# Binding a loop-rich site on a cupin

Charged and nonpolar side chains lying side by side pose a chemical problem: a binder must cover the nonpolar surface while compensating for any water it strips from the charges. Here a nanobody faced such a site on a quercetin dioxygenase-like cupin family protein from Actinomycetes.

Target sequence: MRVTETPNAVMTTYASPTQGSQELSVWRVEMKATAQGPVHVVDSEQVWTGLSGHARISLGTEELELKAGEALVLPAGVERQVTATEDFTAVVSGYGHAKVSVPGEDTDRGTPPWIS

Starting nanobody: ELQLVESGGGLVQAGGSLTVSCAASGSISSIWIMGWSRQAPGKERELVAEINSDGRTRYADTVKGRFTISRDNAKNTLYLQMNSLKPEDTAMYYCAAGPWYSTSDDLYRYWGQGTQVTVSG

Folding the sequences together gives this model.
Amino acid sequence: MRVTETPNAVMTTYASPTQGSQELSVWRVEMKATAQGPVHVVDSEQVWTGLSGHARISLGTEELELKAGEALVLPAGVERQVTATEDFTAVVSGYGHAKVSVPGEDTDRGTPPWIS
Amino acid sequence: ELQLVESGGGLVQAGGSLTVSCAASGSISSIWIMGWSRQAPGKERELVAEINSDGRTRYADTVKGRFTISRDNAKNTLYLQMNSLKPEDTAMYYCAAGPWYSTSDDLYRYWGQGTQVTVSG
Repeated sequence: MRVTETPNAVMTTYASPTQGSQELSVWRVEMKATAQGPVHVVDSEQVWTGLSGHARISLGTEELELKAGEALVLPAGVERQVTATEDFTAVVSGYGHAKVSVPGEDTDRGTPPWIS
Repeated sequence: ELQLVESGGGLVQAGGSLTVSCAASGSISSIWIMGWSRQAPGKERELVAEINSDGRTRYADTVKGRFTISRDNAKNTLYLQMNSLKPEDTAMYYCAAGPWYSTSDDLYRYWGQGTQVTVSG
């Protein structure tokens, strides 16, 4: 397993194209209470499955909640931001070659290291 | 914490060529963008060239066709090949890198100390 740490989260990659998959990446996200990820857009679908704790997810104009035992589909092309309202963990499944963009930037940032 | 160290600067005659290099202290796998900026005496620092993790490049108009940026991920090294050098290319050249979590307002989080390029002529 590969571990990537950012200021807002710890990402543990379970499966990805550099680890032998062809299409899919699966990783765990761990966020401390009050952590807030960036506003971003992904060019492919992701499924977020809650394992523990609670997060609020801004998705376009909607505010959604994710807790243990629940799953949300985050569609391609829609702005999202994840905020942990308590210590939060989830497993995320998505396209292994996903491209991530940040609103206001004129080029995408490519595939994040926890996905590839 | 990633450290960047430039090398290869020096004195070059106008019309000549020079390659500057930038060595990173560790893996650049978490770096989505790298670039070269330069600062001439009395002027503001300007971006010269950038290259993202998938090899896409962009250049300032003042250097297009003369400068080539490249990135060797196996060696954690960034290069700038400078051809047809002019006296106005004289500047301190800085290597810069932007991690995946950098903000749009502070895209390049890591900077080297610079290497001097002087074009006489």

All structures and effects on binding were computed rather than measured. Numbering runs sequentially along each chain, not by an antibody scheme, and residues belong to the binder unless marked as the target's. Each trial edited the best design so far, called the template.

## Trial 1: R56H, Y101S

In CDR2, R56 formed a salt bridge with target D108 and hydrogen-bonded to its backbone. In CDR3, Y101 lay against target T6 and P7. The edits were predicted to make the binder less potent. No reliable pose emerged, so lost charge pairing and packing were only possible causes.

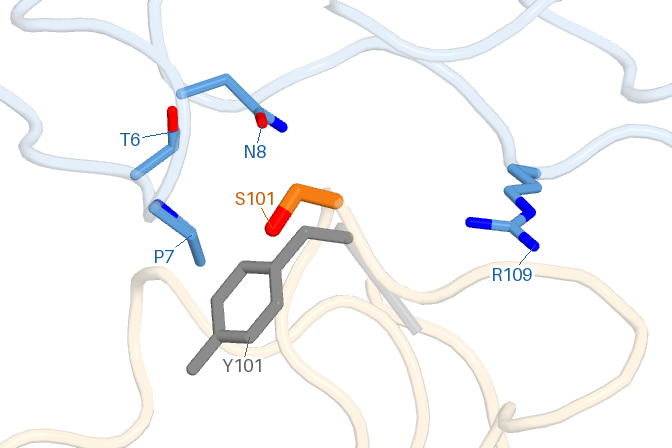
Y101S near target T6 and P7, with the old side chain gray, the new one orange and target residues blue. Here and below, any dashes link polar atoms that lie close in one sampled model; the description keeps to bonds found in a majority of the models.

## Trial 2: R58S, S102Y

R58 in CDR2 paired with target D106, and S102 in CDR3 made a backbone hydrogen bond to target R109. With these edits, the modelled binder underperformed the template. Its placement was uncertain, leaving the cause open.

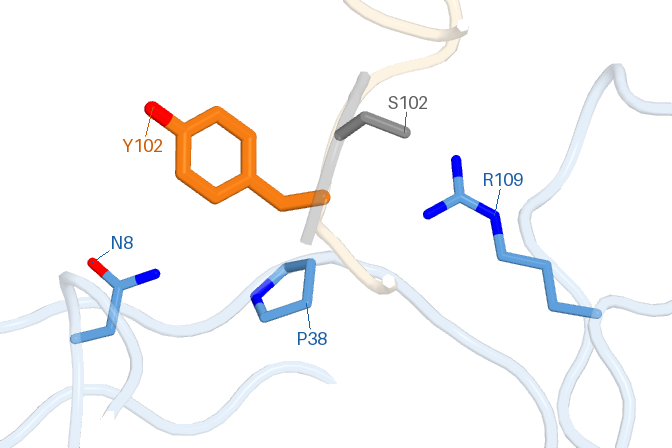
S102Y overlaid on the earlier pose, near target N8, P38 and R109.

## Trial 3: R56E, R58D

These arginines formed salt bridges with target D108 and D106, respectively. Following the charge reversals, predicted binding was weaker. No dependable structure resulted, but repulsion from the target's aspartates was plausible.

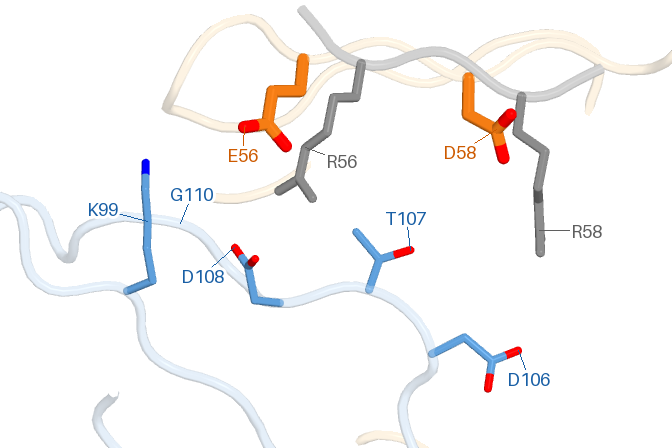
R56E and R58D near target D106 and D108.

## Trial 4: N52Q, Y101W, S102E

N52 in CDR2 had no steady contact, Y101 covered target T6 and P7, and S102 bonded to target R109. Together, the edits strengthened the predicted association, and all three entered the template.

Q52 grazed target T107, D108 and R109, while W101 and E102 preserved their predecessors' contacts. T103 gained packing against target V102, and S104 lost its hold on target E105. Tryptophan's broader ring may have covered the threonine and proline better, though no edit was tested alone.

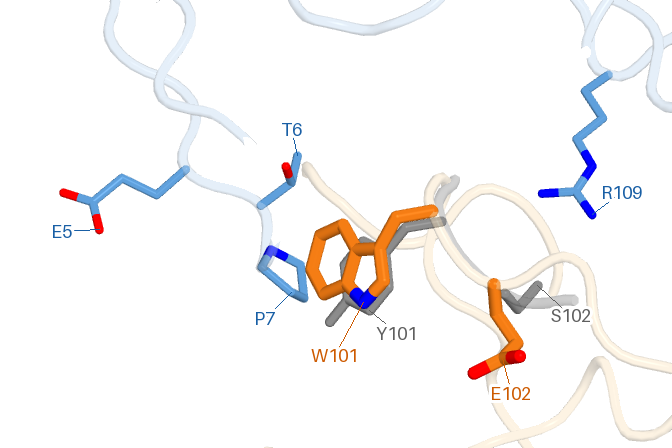
Y101W and S102E near target T6, P7 and R109.

## Trial 5: W32E, W100Y

W32 in CDR1 rested on target R109. W100 in CDR3 lay along target R109 through P113, with a backbone hydrogen bond to that arginine. In this variant, the computed interaction was strongly disfavoured. The pose was unresolved, but replacing two large rings probably sacrificed packing.

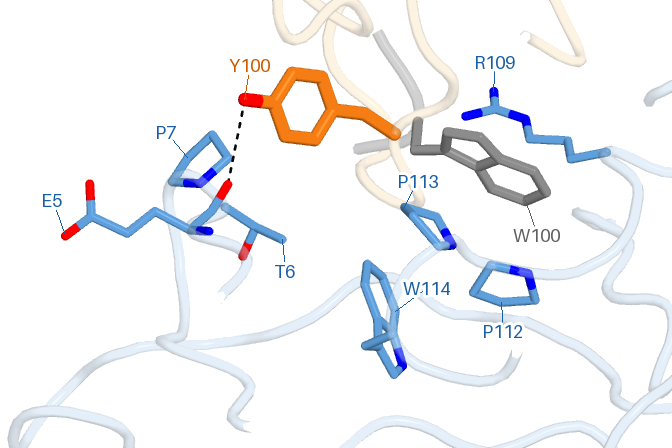
W100Y near target R109, P112, P113 and W114.

## Trial 6: W32D, L107H

W32 contacted target R109, and L107 in CDR3 brushed target E105 and R109. The edits were predicted to render the binder far less potent. No trustworthy pose was found. An acid might seem a natural partner for arginine, but perhaps could not replace the flat face of a ring.

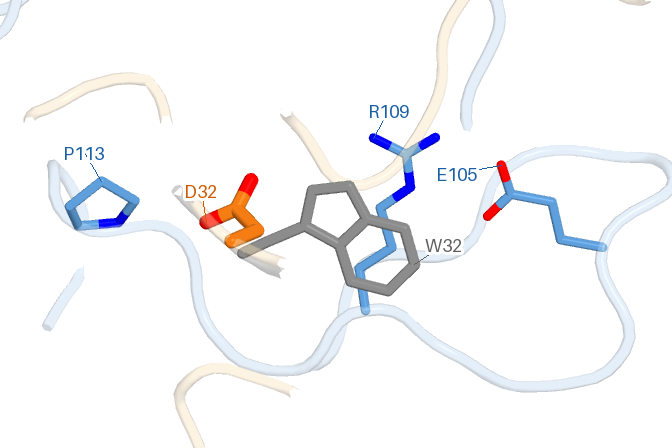
W32D overlaid on the earlier pose, near target E105 and R109.

## Trial 7: S29L, W101S

S29 in CDR1 skimmed target P113, while W101 covered target T6 and P7. With both edits in place, the modelled binder fell far short of the template. Its contacts could not be assigned, though serine plausibly left that patch uncovered.

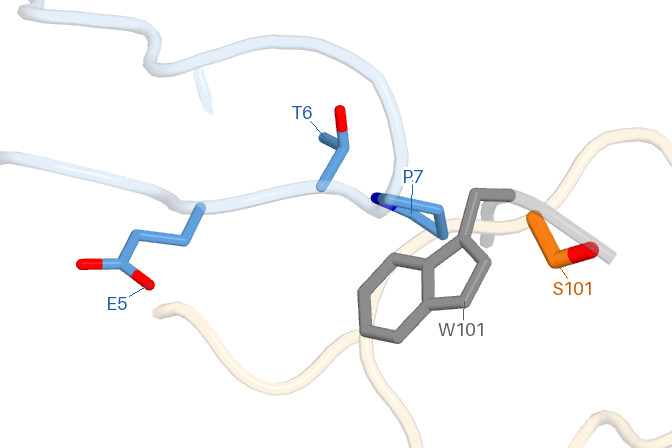
W101S near target E5, T6 and P7.

## Trial 8: R56D, W100V, T103Q

R56 paired with target D108, W100 lined the adjoining loop, and T103 in CDR3 met target V102. Following these edits, predicted binding was much weaker. No clear pose remained, and charge reversal and lost packing could both have contributed.

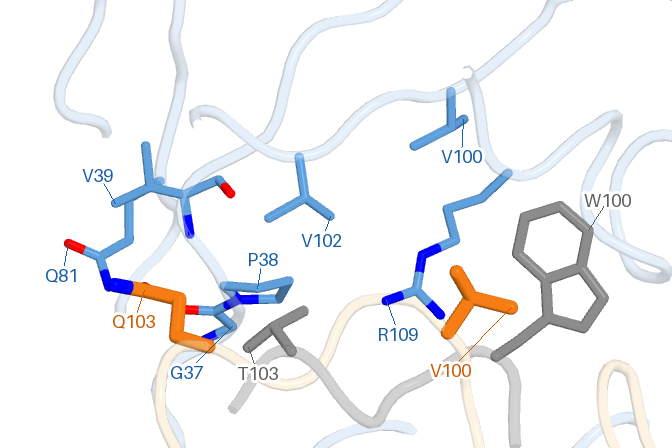
W100V and T103Q near target P38, V100, V102 and R109.

## Trial 9: S29G, R56Y, T103A

S29 grazed target P113, R56 held target D108, and T103 touched target V102. The edits greatly weakened the computed association. The geometry was uncertain, but tyrosine's inability to form a salt bridge offered one explanation.

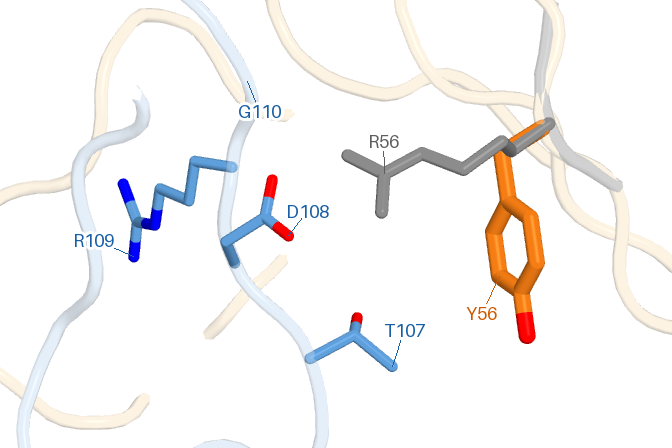
R56Y overlaid on the earlier pose, near target D108 and R109.

## Trial 10: W32Y, R58Y

W32 rested on target R109, whereas R58 had no steady partner in this template. The predicted interaction was strongly disfavoured.

Y32 still met target R109, Y58 stayed free, and W100 gained contact with target V100. These contacts did not explain the large loss, though the smaller ring may have covered the arginine less well.

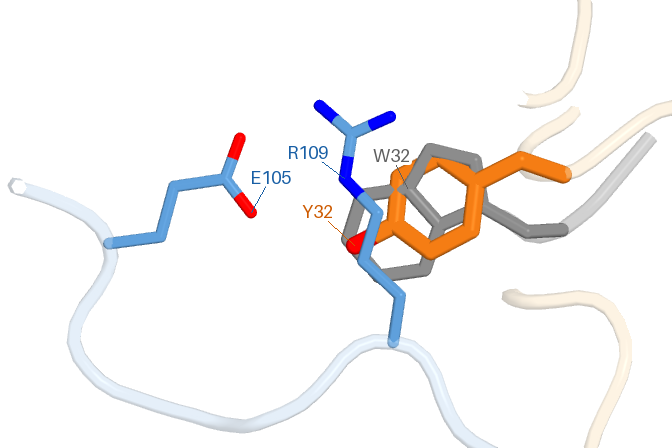
W32Y near target E105 and R109.

## Trial 11: R58K, W101Y, L107E

R58 was unengaged, W101 covered target T6 and P7, and L107 brushed target E105 and R109. The edits lowered the binder's expected potency.

Y101 kept the same partners, while K58 and E107 had none. A smaller ring, or a new acid near target E105, may have been responsible.

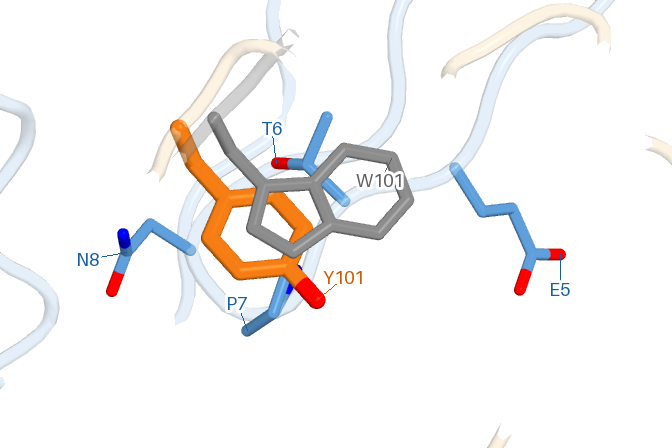
W101Y near target T6 and P7.

## Trial 12: P99D, W100Y, T103Y

Within CDR3, P99 skimmed target R109, W100 lined target R109 through P113, and T103 met target V102. So edited, the modelled binder underperformed the template by a wide margin.

D99 made no lasting contact. Y100 kept the backbone bond, added a hydrogen bond to the backbone of target G110 and reached target W114, but lost packing on target G110 and T111. Y103 met target P38, and W101 left target P7 for target P38, H40 and V100. The extra bond apparently could not offset the rearranged packing.

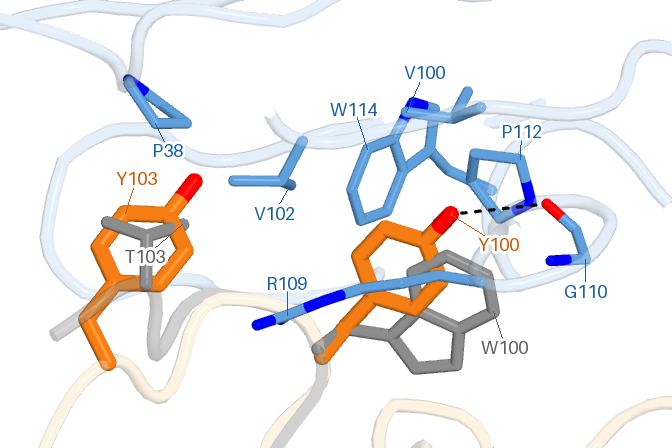
W100Y and T103Y near target P38, R109, G110 and W114.

## Trial 13: W32Y, Q52N, R56N

W32 lay on target R109, Q52 grazed target T107 through R109, and R56 paired with target D108. After the edits, the binder was predicted to bind more weakly.

Y32 retained its partner, but N52 and N56 had none, probably being too short. W101 traded target P7 for target P38, H40 and W114. The missing salt bridge was a likely contributor.

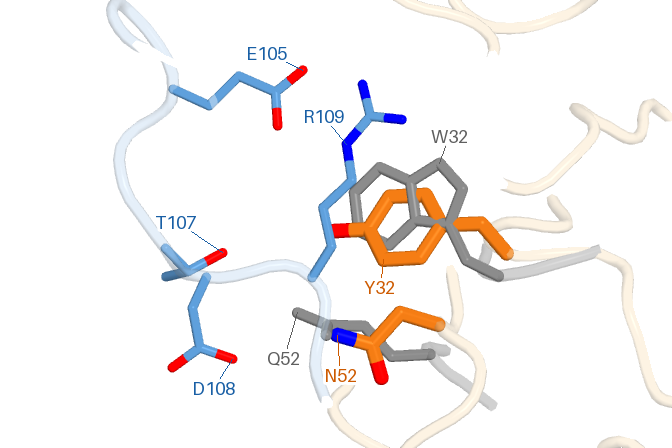
W32Y and Q52N near target T107, D108 and R109.

## Trial 14: R56Q, W101V

R56 held target D108, and W101 covered target T6 and P7. Relative to the template, the edits sharply weakened the computed association. No pose was convincing, but losing both a charge and a broad ring could account for the decline.

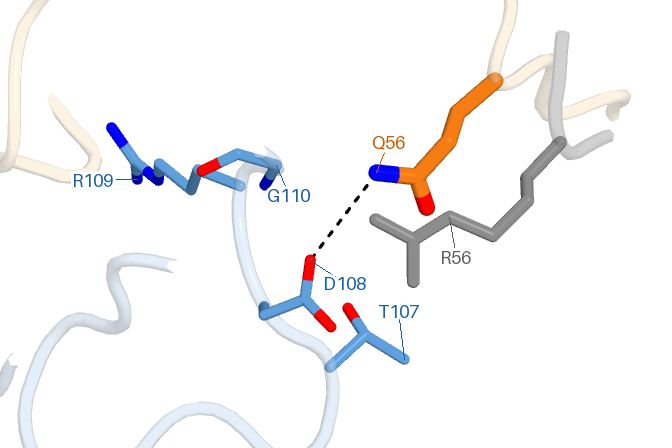
R56Q near target D108 and R109.

## Trial 15: S29D, W32F, R56A

S29 brushed target P113, W32 met target R109, and R56 bonded to target D108. In this variant, the modelled interaction was heavily disfavoured.

D29 and F32 preserved their contacts, whereas A56 made none. This pointed toward the lost arginine without clearing the other edits.

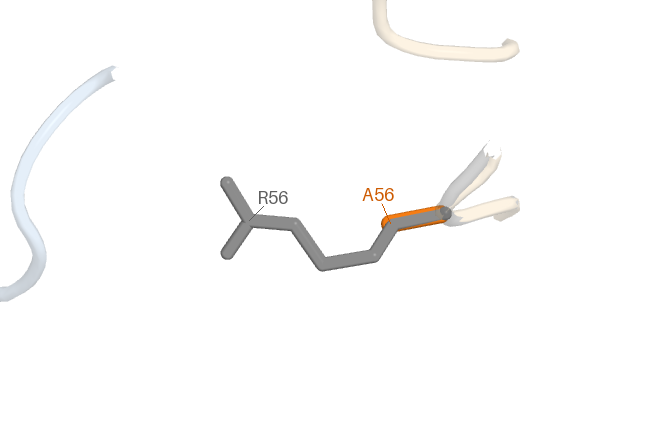
R56A, with the old binder overlaid on the new pose and no target residue close enough to draw.

## Trial 16: W32F, W101L, E102S

W32 and E102 engaged target R109, while W101 lay over target T6 and P7. The edits were predicted to leave the binder less potent.

The pose shifted. F32 stayed on target R109, L101 moved to target P38 and W114, and S102 lost the backbone bond, merely grazing target P38. The binder's P99 and its own R109 now met target P7, and T103 left target V102. Leucine may have fitted the original patch poorly.

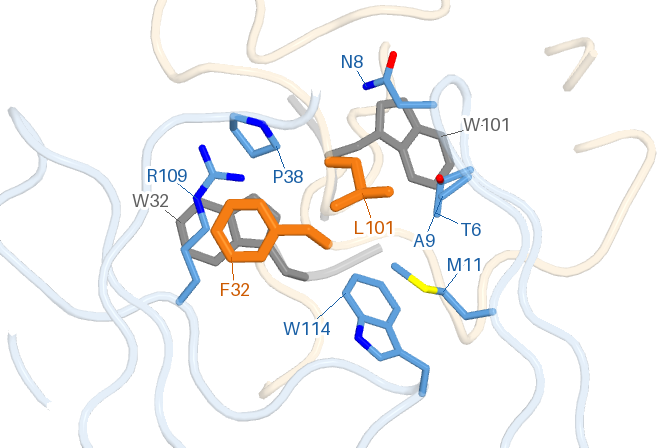
W101L and W32F near target P38, R109 and W114.

## Trial 17: S30V, R58K

Neither S30 in CDR1 nor R58 had a steady target contact. With these edits, the binder was predicted to outbind the template, and both were carried forward.

V30 lightly touched target T4, E5 and P113, while K58 remained free. Valine may have added nonpolar contact at the rim, although its effect was not isolated.

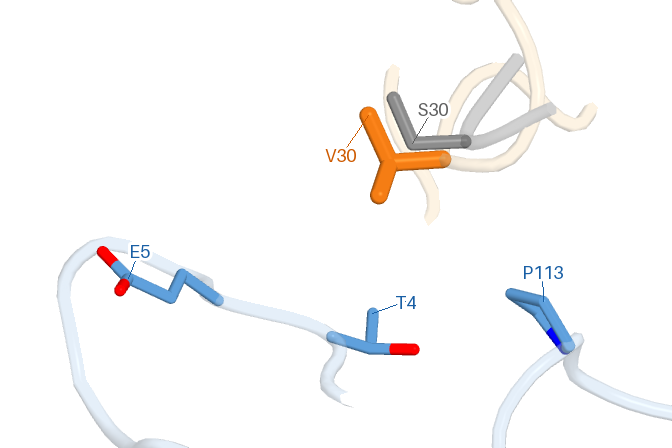
S30V near target T4, E5 and P113.

## Trial 18: S29I, D54N, W100D

S29 skimmed target P113, D54 in CDR2 sat near the like-charged target D108, and W100 spanned target R109 through W114. Following the edits, computed binding was far weaker. No reliable pose emerged, but losing the large ring probably outweighed any relief of repulsion.

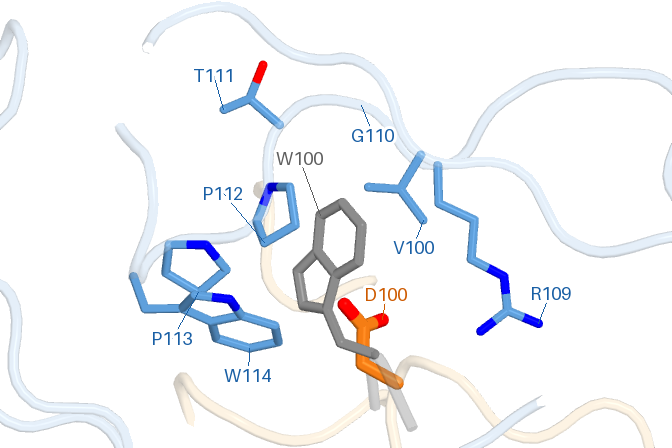
W100D near target V100 and R109 through W114.

## Trial 19: S29K, S53G, D54S

S29 grazed target P113, S53 in CDR2 brushed target R109, and D54 lay near target D108. The edits greatly weakened the predicted association.

None of the new residues held a contact. The binder shifted, bringing P99 onto target P7 and moving W101 from there to target P38 and H40. Glycine may have loosened CDR2, but the cause remained uncertain.

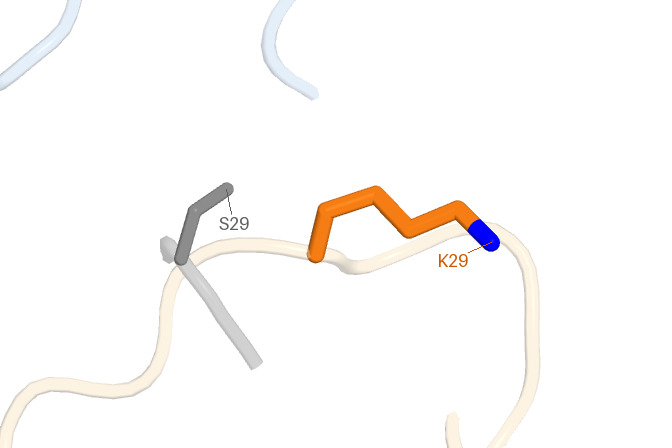
S29K, with the old binder overlaid on the new pose and no target residue close enough to draw.

## What the predictions favoured

The best design came from trial 17 and carried S30V, N52Q, R58K, Y101W and S102E. Its predicted binding was far better than the starting nanobody's, with moderate confidence in the modelled interface.

Final nanobody: ELQLVESGGGLVQAGGSLTVSCAASGSISVIWIMGWSRQAPGKERELVAEIQSDGRTKYADTVKGRFTISRDNAKNTLYLQMNSLKPEDTAMYYCAAGPWWETSDDLYRYWGQGTQVTVSG

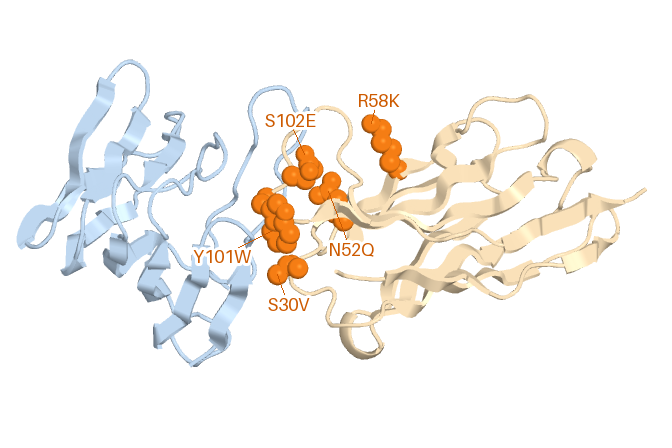
The final complex, with the target pale blue, the binder pale orange and side chains that differ from the start as orange spheres.

Because edits always came in groups, preferences at single positions were inferences. The predictions favoured three broad tryptophan rings: W32 on target R109, W100 along target R109 through W114, and W101 over target T6 and P7. They also favoured a long, positive arginine at 56 to pair with target D108. In support, E102 kept a backbone bond to target R109, compact T103 met target P38 and V102, and V30 and Q52 could reach the rim.

The changes to avoid, by these predictions, were shrinking the tryptophans, replacing them with acids, and neutralizing or reversing R56. Removing D54's charge looked attractive beside target D108, yet neither variant that did so improved predicted binding.